# Nanobody variants against MO25-like protein

Target, MO25-like protein from Mesangiospermae: MLLDRSNSGVMMRYVSSKDNLRILMNLLRESSKNIQLEAFHVFKLFAANQSKPPEIVSILIANRSKLLRFFADFKTEKEDEQFEADKAQVVKEITVLQQTDRQ

Starting nanobody, numbered sequentially along the chain: EVQLVESGGGVVQPGGSLRLSCAASGFPLDFYPTYWYRQAAGIERELIAAIGPLGTTNYVDSVKGRFTISRDNSENTMYLQMNSLRAEDTGLYYCARSRHFSNARRLTRIRVDSWGQGTLVTVSS

Modelled complex:
């Protein structure tokens, strides 16, 4: 998963890609726990991006119910306060997300 | 393999400046929250500055306004610019990585999953 590390904001380009988001959501649904945890880490970056392109917002809203249901059951084997805080923030970001009125 | 290597420590007079570097390998630096910690003799290691994956920075009060955390993604390197150094800034400086970046959490409760070896900063007349 090593990305091009140019000065032009490789991570911002990554979290603006709808194809990358779709890959991550598939990994969350269909992978082992260890892969799900890594996919969740990267998914947090999509959720935290305050400059989400409209295509990313549309995909997240369209899948809001599925994502929220997934996160309700998504747990670590041991108690992990920091994981739960990260998850809660992601759930909050997805819950309040609104599509802008621009087409 | 994940590695963090600090450099740039040295001896400086009070009021002076130093710039520390943290070269990361084995992971893209801007995908993880990263931190600077310091440890003075006889004191536990303390978090002093943080930079999130998307560039948001946070500082503890004792360094706010004097230290600046930054990152060069093309060099995969994080920096700490330290200005107006004081004797109390003397210590071993570490960079660190975490997977957890809740903005609502206290800076002192972060679980670090990778540490550097440290670079020594001495502020003395």
């Amino acid at each position: 998963m090593l990305l091009d590390r140019s000065n032009s904001g490789v991570m911002m380009r990554y979290v603006s890609s709808k194809d990358n988001l779709r890959i991550l959501m598939n990994l969350l649904r269909e992978s082992s726990k260890n892969i799900q945890l890594e996919a969740f880490h990267v998914f947090k970056l999509f959720a935290a991006n305050q400059s989400k392109p409209p295509e990313i917002v549309s995909i997240l809203i369209a899948n809001r119910s599925k994502l929220l249901r997934f996160f309700a059951d998504f747990k670590t084997e041991k108690e992990d306060e920091q994981f739960e805080a990260d998850k809660a923030q992601v759930v909050k970001e997805i819950t309040v997300l609104q599509q802008t009125d621009r087409q | 393999e994940v590695q963090l290597v600090e450099s740039g420590g040295g001896v400086v007079q009070p009021g002076g400046s130093l710039r520390l570097s943290c070269a990361a390998s084995g992971f893209p630096l801007d995908f993880y929250p990263t931190y600077w910690y310091r440890q003075a003799a006889g004191i536990e290691r303390e978090l002093i500055a943080a930079i999130g994956p998307l560039g948001t920075t946070n500082y503890v009060d004792s360094v706010k306004g004097r230290f600046t955390i930054s990152r060069d993604n093309s060099e995969n390197t994080m920096y700490l610019q330290m200005n107006s150094l004081r004797a109390e800034d003397t210590g071993l400086y570490y960079c660190a990585r975490s997977r957890h970046f809740s903005n609502a959490r206290r800076l002192t409760r972060i679980r670090v999953d990778s540490w550097g070896q440290g670079t020594l900063v001495t502020v003395s007349s």

Nothing here has been assayed: all structures and effects on binding are a model's predictions.

## The CDR1 and CDR3 loops

Step 1. If Y32F, F101Y and R105T are introduced, binding is predicted to weaken against the starting design, which remains the reference (the best design so far). In the reference, binder Tyr32 rests on target His41, while binder Phe101 lies against target His41, Lys44 and Leu45. Binder Arg105 has no steady partner. The variant cannot be placed reliably, so the cause is unresolved.

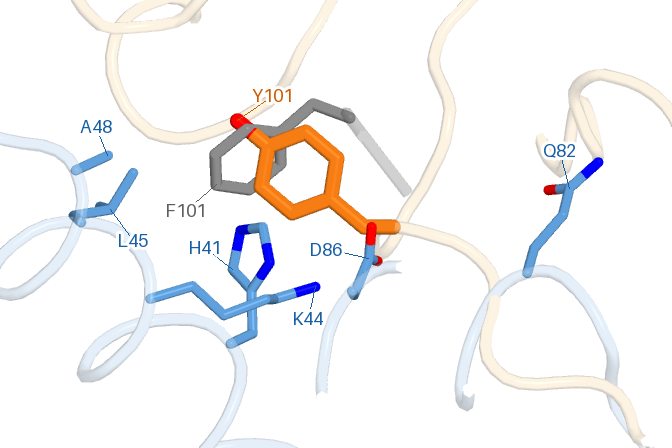
F101Y laid onto the reference pose, with the old side chain gray, the new one orange, and target residues including His41, Lys44 and Leu45 blue. The close-ups each come from a single predicted structure, whose polar contacts are dashed; some don't hold up in repeat predictions, and the text doesn't count them.

Step 2. Given P28L and I110Y, the model expects diminished binding. Binder Pro28 and Ile110 only graze target Leu2 and Gln82, respectively. Such light contacts do not explain the loss, and the variant's position is uncertain.

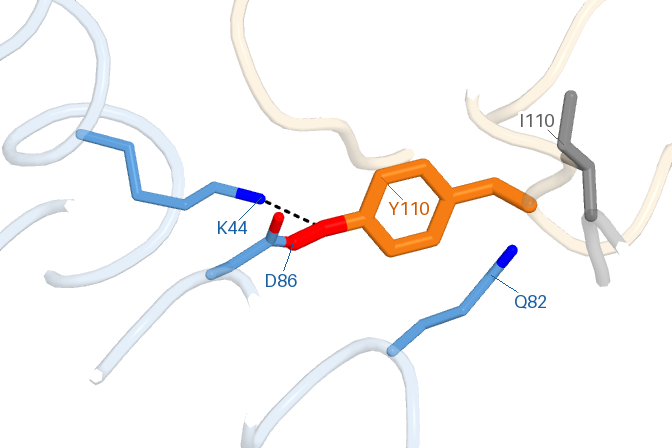
I110Y beside target Lys44, Gln82 and Asp86.

Step 3. Carrying F101V and R105Y, the binder forms a weaker predicted interaction than the reference. No dependable structure emerges. Valine may be too short to cover target Lys44 and Leu45 as phenylalanine does, though R105Y could also contribute.

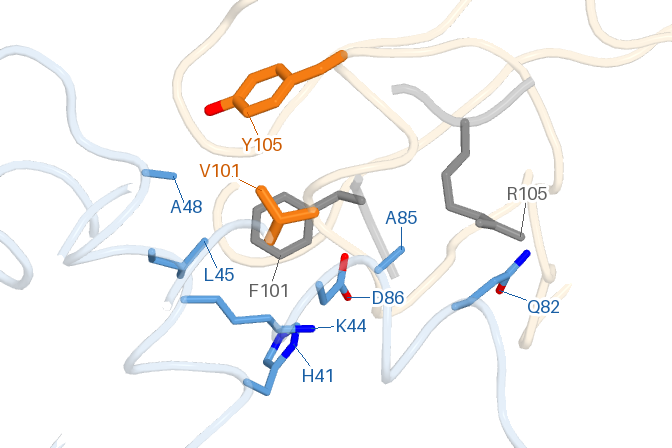
F101V and R105Y with target Lys44, Leu45, Ala85 and Asp86.

Step 4. The R99Y and S102G changes compromise predicted affinity. In the reference, binder Arg99 forms a salt bridge with target Glu38, and the backbone of binder Ser102 hydrogen-bonds to target Asp86. The new contacts are uncertain, but tyrosine lacks the charge for that bridge, and glycine may loosen the loop.

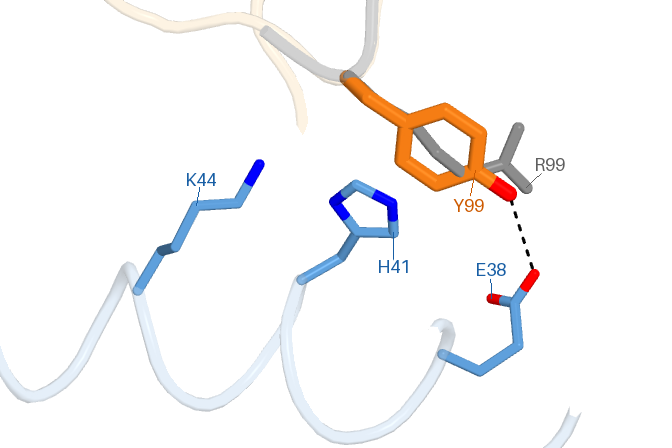
R99Y beside target Glu38, His41 and Lys44.

## The surface around target Met11 and Leu45

Step 5. Given L54F, the variant is expected to far surpass the reference in binding. In CDR2, Leu54 touches target Met11 and Ala48. Phenylalanine keeps both and also reaches target Met12, Leu45 and Asn49, so its broad ring probably fills this mostly nonpolar patch better. Binder Asp30 also gains a hydrogen bond to the backbone of target Val10. L54F is carried forward into the reference.

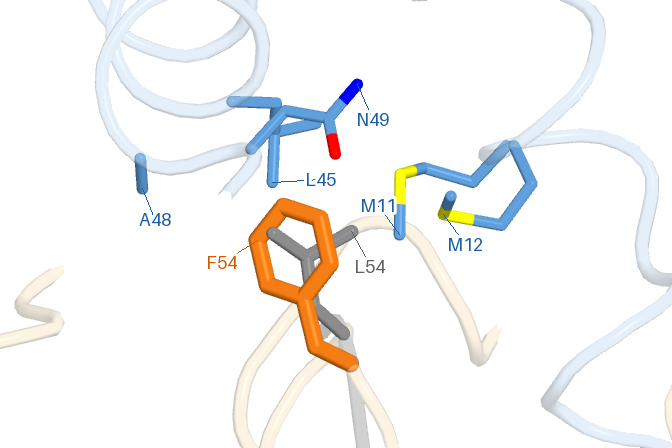
L54F among target Met11, Met12, Leu45, Ala48 and Asn49.

Step 6. The modelled interaction of the F31R, R109A and R111S variant loses much strength against the reference. Binder Phe31 had nestled against target Val10, Met11, Tyr14 and Leu45, while binder Arg109 and Arg111 paired with target Glu81 and Asp80. The variant has no trustworthy placement. A charge on that hydrophobic surface and the removal of the salt bridges are both plausible costs.

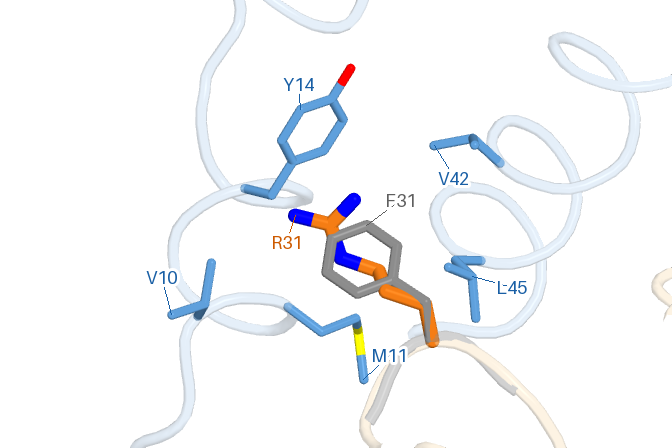
F31R laid onto the reference pose, with target Val10, Met11, Tyr14 and Leu45.

Step 7. If F54W and F101H are introduced, predicted binding weakens sharply. Binder Trp54 meets the same residues as Phe54. Binder His101 still touches target Lys44 and Leu45, but loses target His41 and its backbone hydrogen bond to target Asp86. Binder Asp30 also releases target Val10. Either tryptophan's bulk or histidine's polarity could be responsible.

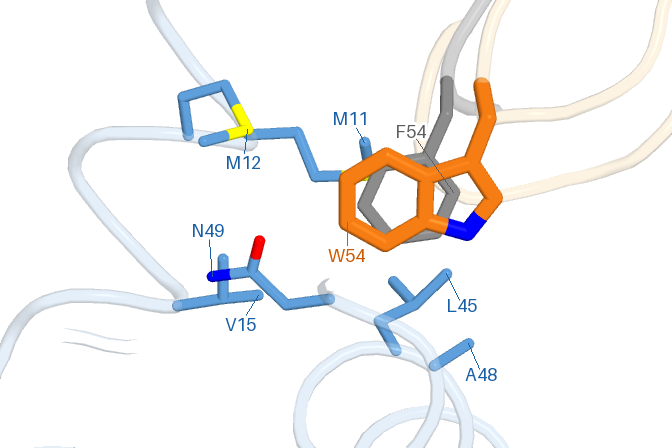
F54W among target Met11, Met12, Leu45, Ala48 and Asn49.

Step 8. Given P53W and G55T, the model expects greatly diminished binding. Binder Pro53 touches only target Leu45, whereas tryptophan adds target Met11, Lys44 and Ala48. Binder position 55 has no steady partner either way. Meanwhile, binder Asp30 and Phe31 lose hydrogen bonds to target Val10 and His41, respectively, suggesting that a bulkier CDR2 gains contact at the expense of CDR1.

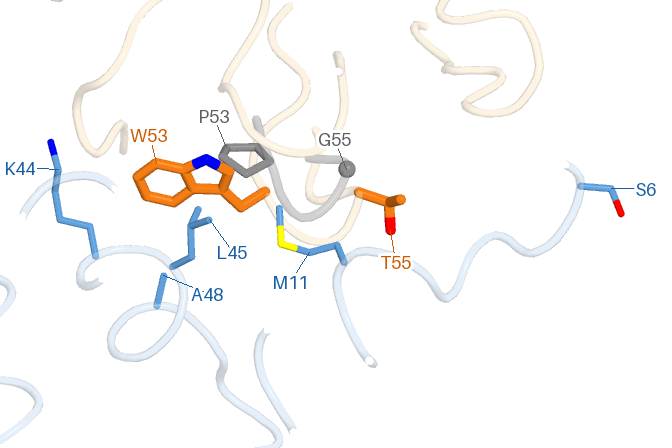
P53W and G55T with target Met11, Lys44, Leu45 and Ala48.

## The polar contacts of CDR3 and CDR1

Step 9. Carrying H100W, S102T and N103S, the binder forms a stronger predicted interaction than the reference. Binder Trp100 keeps histidine's contacts with target Gln82 and Phe83, gives up a hydrogen bond to target Asp86 and reaches target His41, which binder Phe31, Tyr32 and Phe101 now release. Binder Thr102 retains serine's bonds to target Asp86 and adds contact with target Ala85, while position 103 stays against target Gln82. The larger ring and added methyl may both improve the fit. All three changes join the reference.

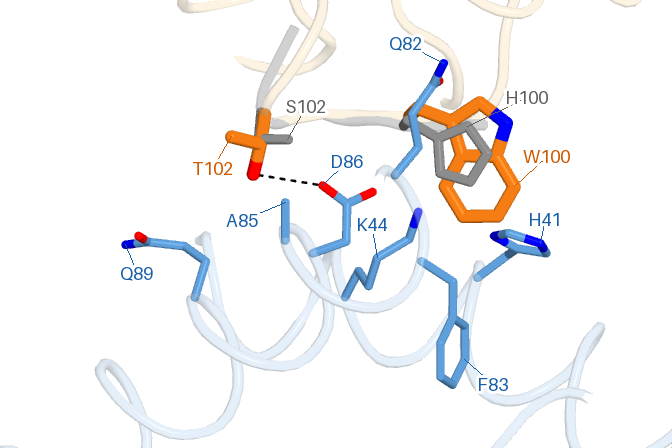
H100W and S102T with target His41, Gln82, Phe83, Ala85 and Asp86.

Step 10. The D30H change severely compromises predicted affinity. Binder Asp30 hydrogen-bonds to the backbone of target Val10 and Met11 at the start of a helix, where a small, negatively charged acceptor is typically welcome. Histidine probably cannot reproduce this arrangement, although the variant's geometry is unresolved.

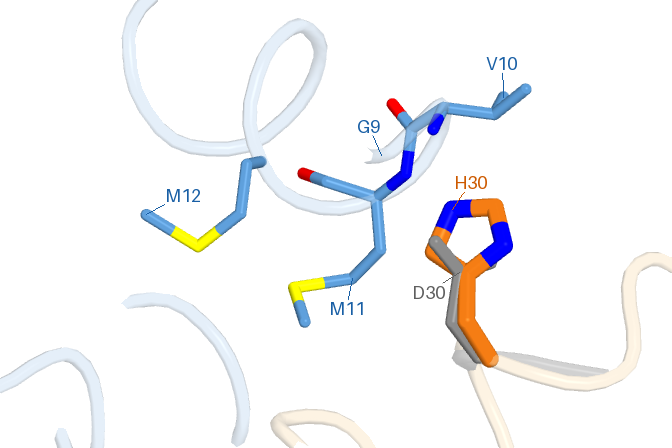
D30H laid onto the reference pose, with target Gly9, Val10, Met11 and Met12.

Step 11. Given R99Y and T102G, the variant is expected to fall far short of the reference in binding. Binder Tyr99 keeps contact with target His41 and Lys44 but forfeits the salt bridge to target Glu38. Binder Gly102 holds target Asp86 only through its backbone and no longer touches target Ala85. The binder shifts, suggesting that the surviving contacts cannot replace those of the lost side chains.

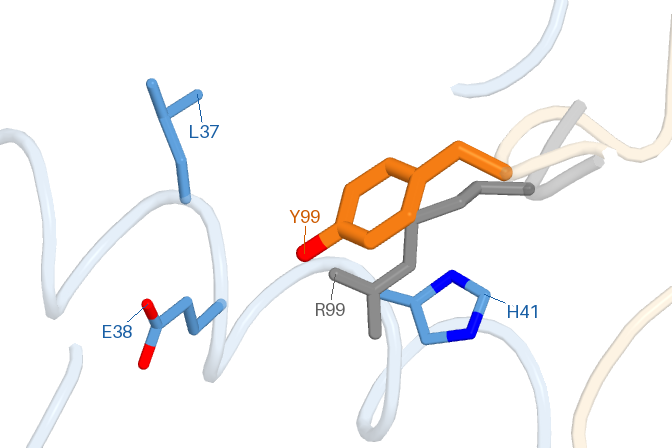
R99Y beside target Leu37, Glu38 and His41.

Step 12. The modelled interaction of the F101L and I110P variant gains strength over the reference. Like phenylalanine, binder Leu101 lies on target Lys44 and Leu45 and bonds through its backbone to target Asp86. Binder position 110 still just brushes target Gln82. These unchanged contacts do not explain the gain. A subtle loop adjustment might, since binder Arg105 now meets target Gln89 and binder Asp30 meets target Gly9. Both changes join the reference.

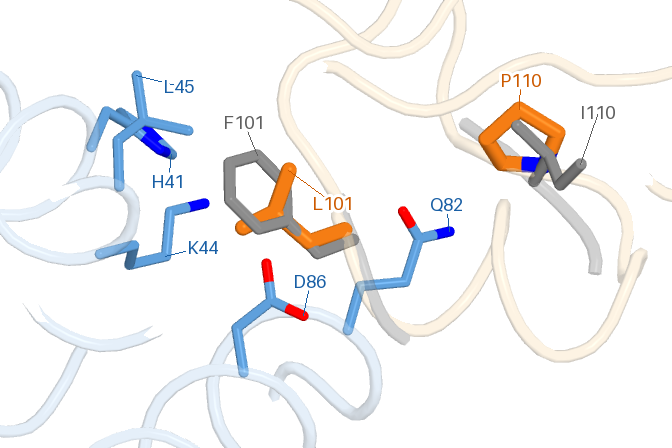
F101L and I110P with target Lys44, Leu45, Gln82 and Asp86.

Step 13. If W100Y, T102S and P110V are introduced, binding is predicted to weaken. Binder Tyr100 gains a hydrogen bond to target Asp80 but lacks tryptophan's contact with target His41 and Asp86. Binder Ser102 loses target Ala85, and Val110 remains peripheral. Other binder residues pick up target His41, apparently without making up for the reduced packing.

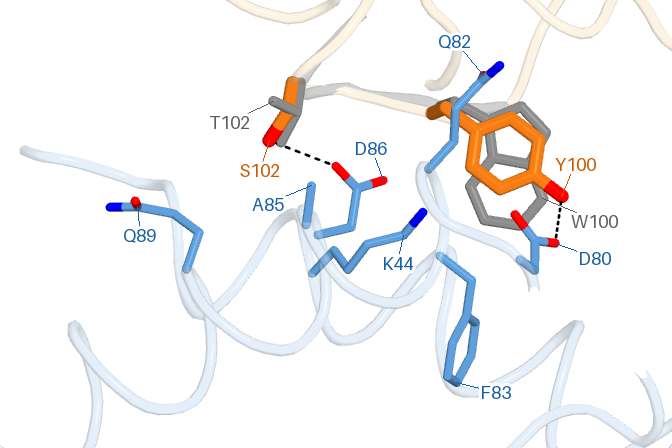
W100Y and T102S with target Asp80, Gln82, Phe83, Ala85 and Asp86.

Step 14. Given W100F and L101Y, the model expects diminished binding. Binder Phe100 loses tryptophan's contact with target His41 and its hydrogen bond to target Gln82. Binder Tyr101 leaves target Leu45 and extends to target Ala48, Asp86 and Gln89. The smaller ring at 100 or the lost nonpolar contact at 101 could account for this.

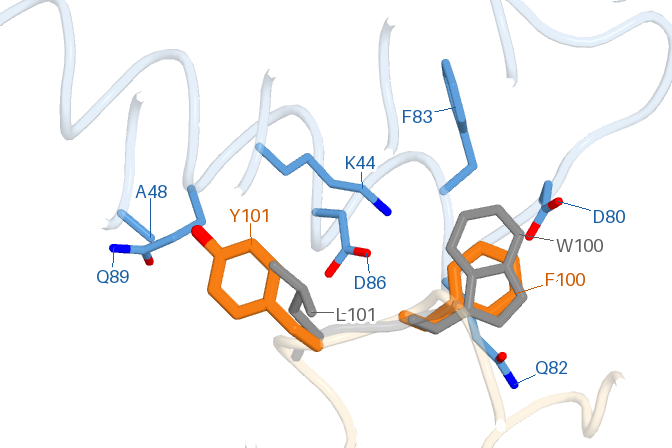
W100F and L101Y with target Ala48, Gln82, Phe83, Asp86 and Gln89.

## The helices at target Val10 and Glu38

Step 15. Carrying D30G and F54Y, the binder forms a weaker predicted interaction than the reference. Binder Gly30 loses aspartate's hydrogen bonds to the backbone of target Val10 and Met11. Binder Tyr54 keeps most of phenylalanine's neighbours but trades packing against target Leu45 for a hydrogen bond to its backbone. In light of step 10, the missing aspartate is a likely contributor.

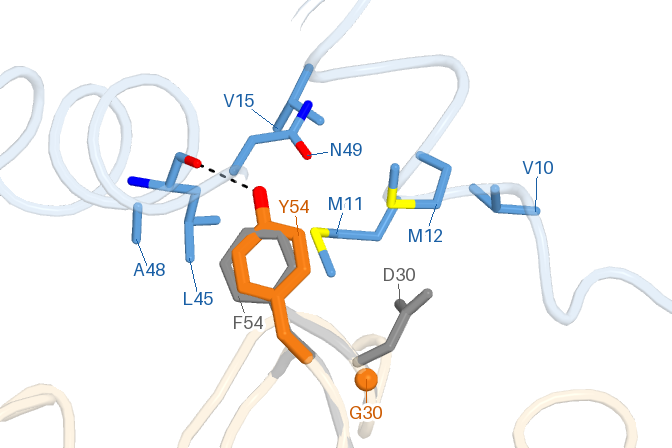
F54Y and D30G with target Val10, Met11, Leu45 and Ala48.

Step 16. The D30Y, F31L and R111H changes severely compromise predicted affinity. Binder Tyr30 loses aspartate's hold on the target backbone, and Leu31 retains only target Met11 from phenylalanine's hydrophobic patch. Binder His111 lacks arginine's links to target Asp80 and Gln82. The binder moves, plausibly because CDR1 and CDR3 lose their footing together.

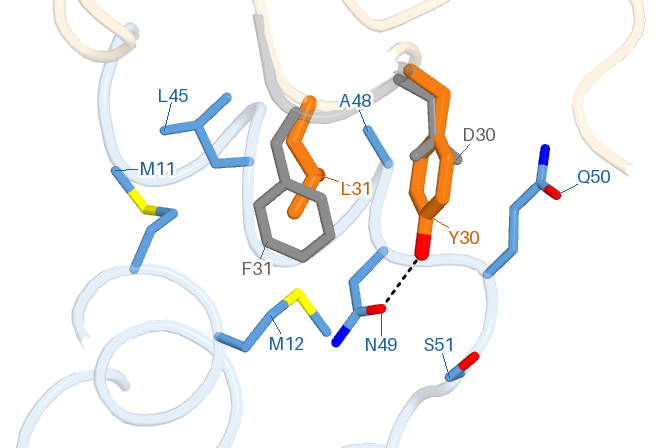
F31L and D30Y, with the old binder laid onto the new pose, near target Met11, Met12, Leu45 and Asn49.

Step 17. Given R99L and P110E, the variant is expected to fall far short of the reference in binding. Binder Leu99 stays against target His41 but cannot form the salt bridge to target Glu38. Binder Glu110 has no steady partner, binder Arg111 loses its hydrogen bond to target Gln82, and the nanobody shifts. The missing bridge fits steps 4 and 11, though added negative charge near the target's acidic residues may also hurt.

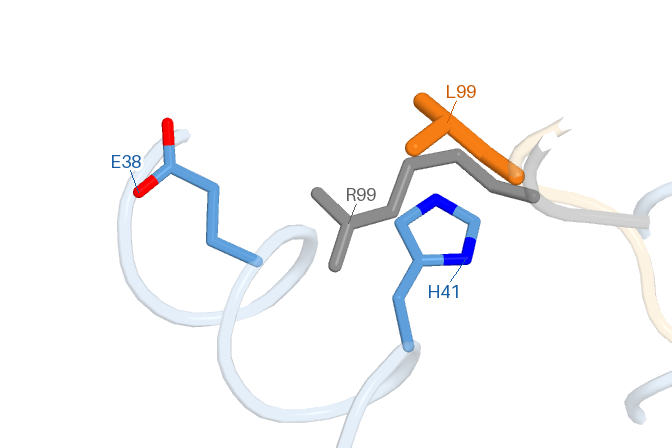
R99L beside target Glu38 and His41.

## The whole interface

The best design is the step 12 variant, predicted to bind far better than the start, with a confidently modelled interface. It carries L54F, H100W, F101L, S102T, N103S and I110P.

Final sequence: EVQLVESGGGVVQPGGSLRLSCAASGFPLDFYPTYWYRQAAGIERELIAAIGPFGTTNYVDSVKGRFTISRDNSENTMYLQMNSLRAEDTGLYYCARSRWLTSARRLTRPRVDSWGQGTLVTVSS

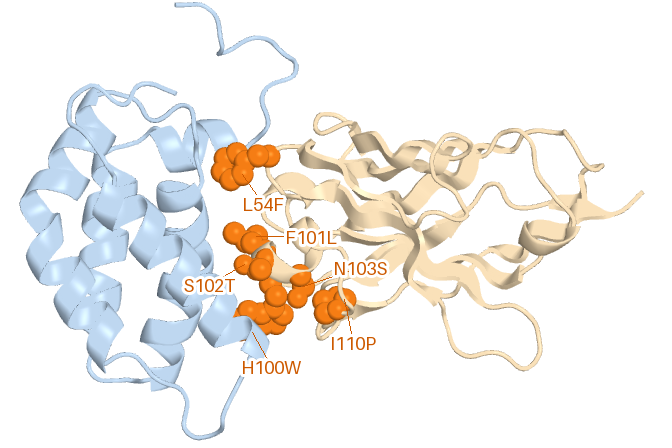
The final complex, with the target pale blue, the binder pale orange and side chains that differ from the start as orange spheres.

The predictions favor a binder that covers the nonpolar surface around target Met11 and Leu45 with Phe31 and Phe54, while Asp30 bonds to the nearby target backbone. Positions 30 and 54 have the clearest evidence, since each is changed alone. The other preferences are inferred from combined changes.

In CDR3, they favor arginines at 99 and 111 opposite target Glu38 and Asp80, and a large aromatic at 100 spanning target His41, Gln82 and Phe83. Position 101 suits a nonpolar side chain such as leucine, long enough to reach target Leu45. At 102, threonine offers a hydroxyl for target Asp86 and a methyl for target Ala85.

The predictions disfavor variants that replace binder Asp30, Phe31 or Arg99, crowd CDR2 with tryptophan, put valine or a polar ring at 101, or strip the side chain from 102. Extra contacts appear to offer little when they come at the cost of these anchors.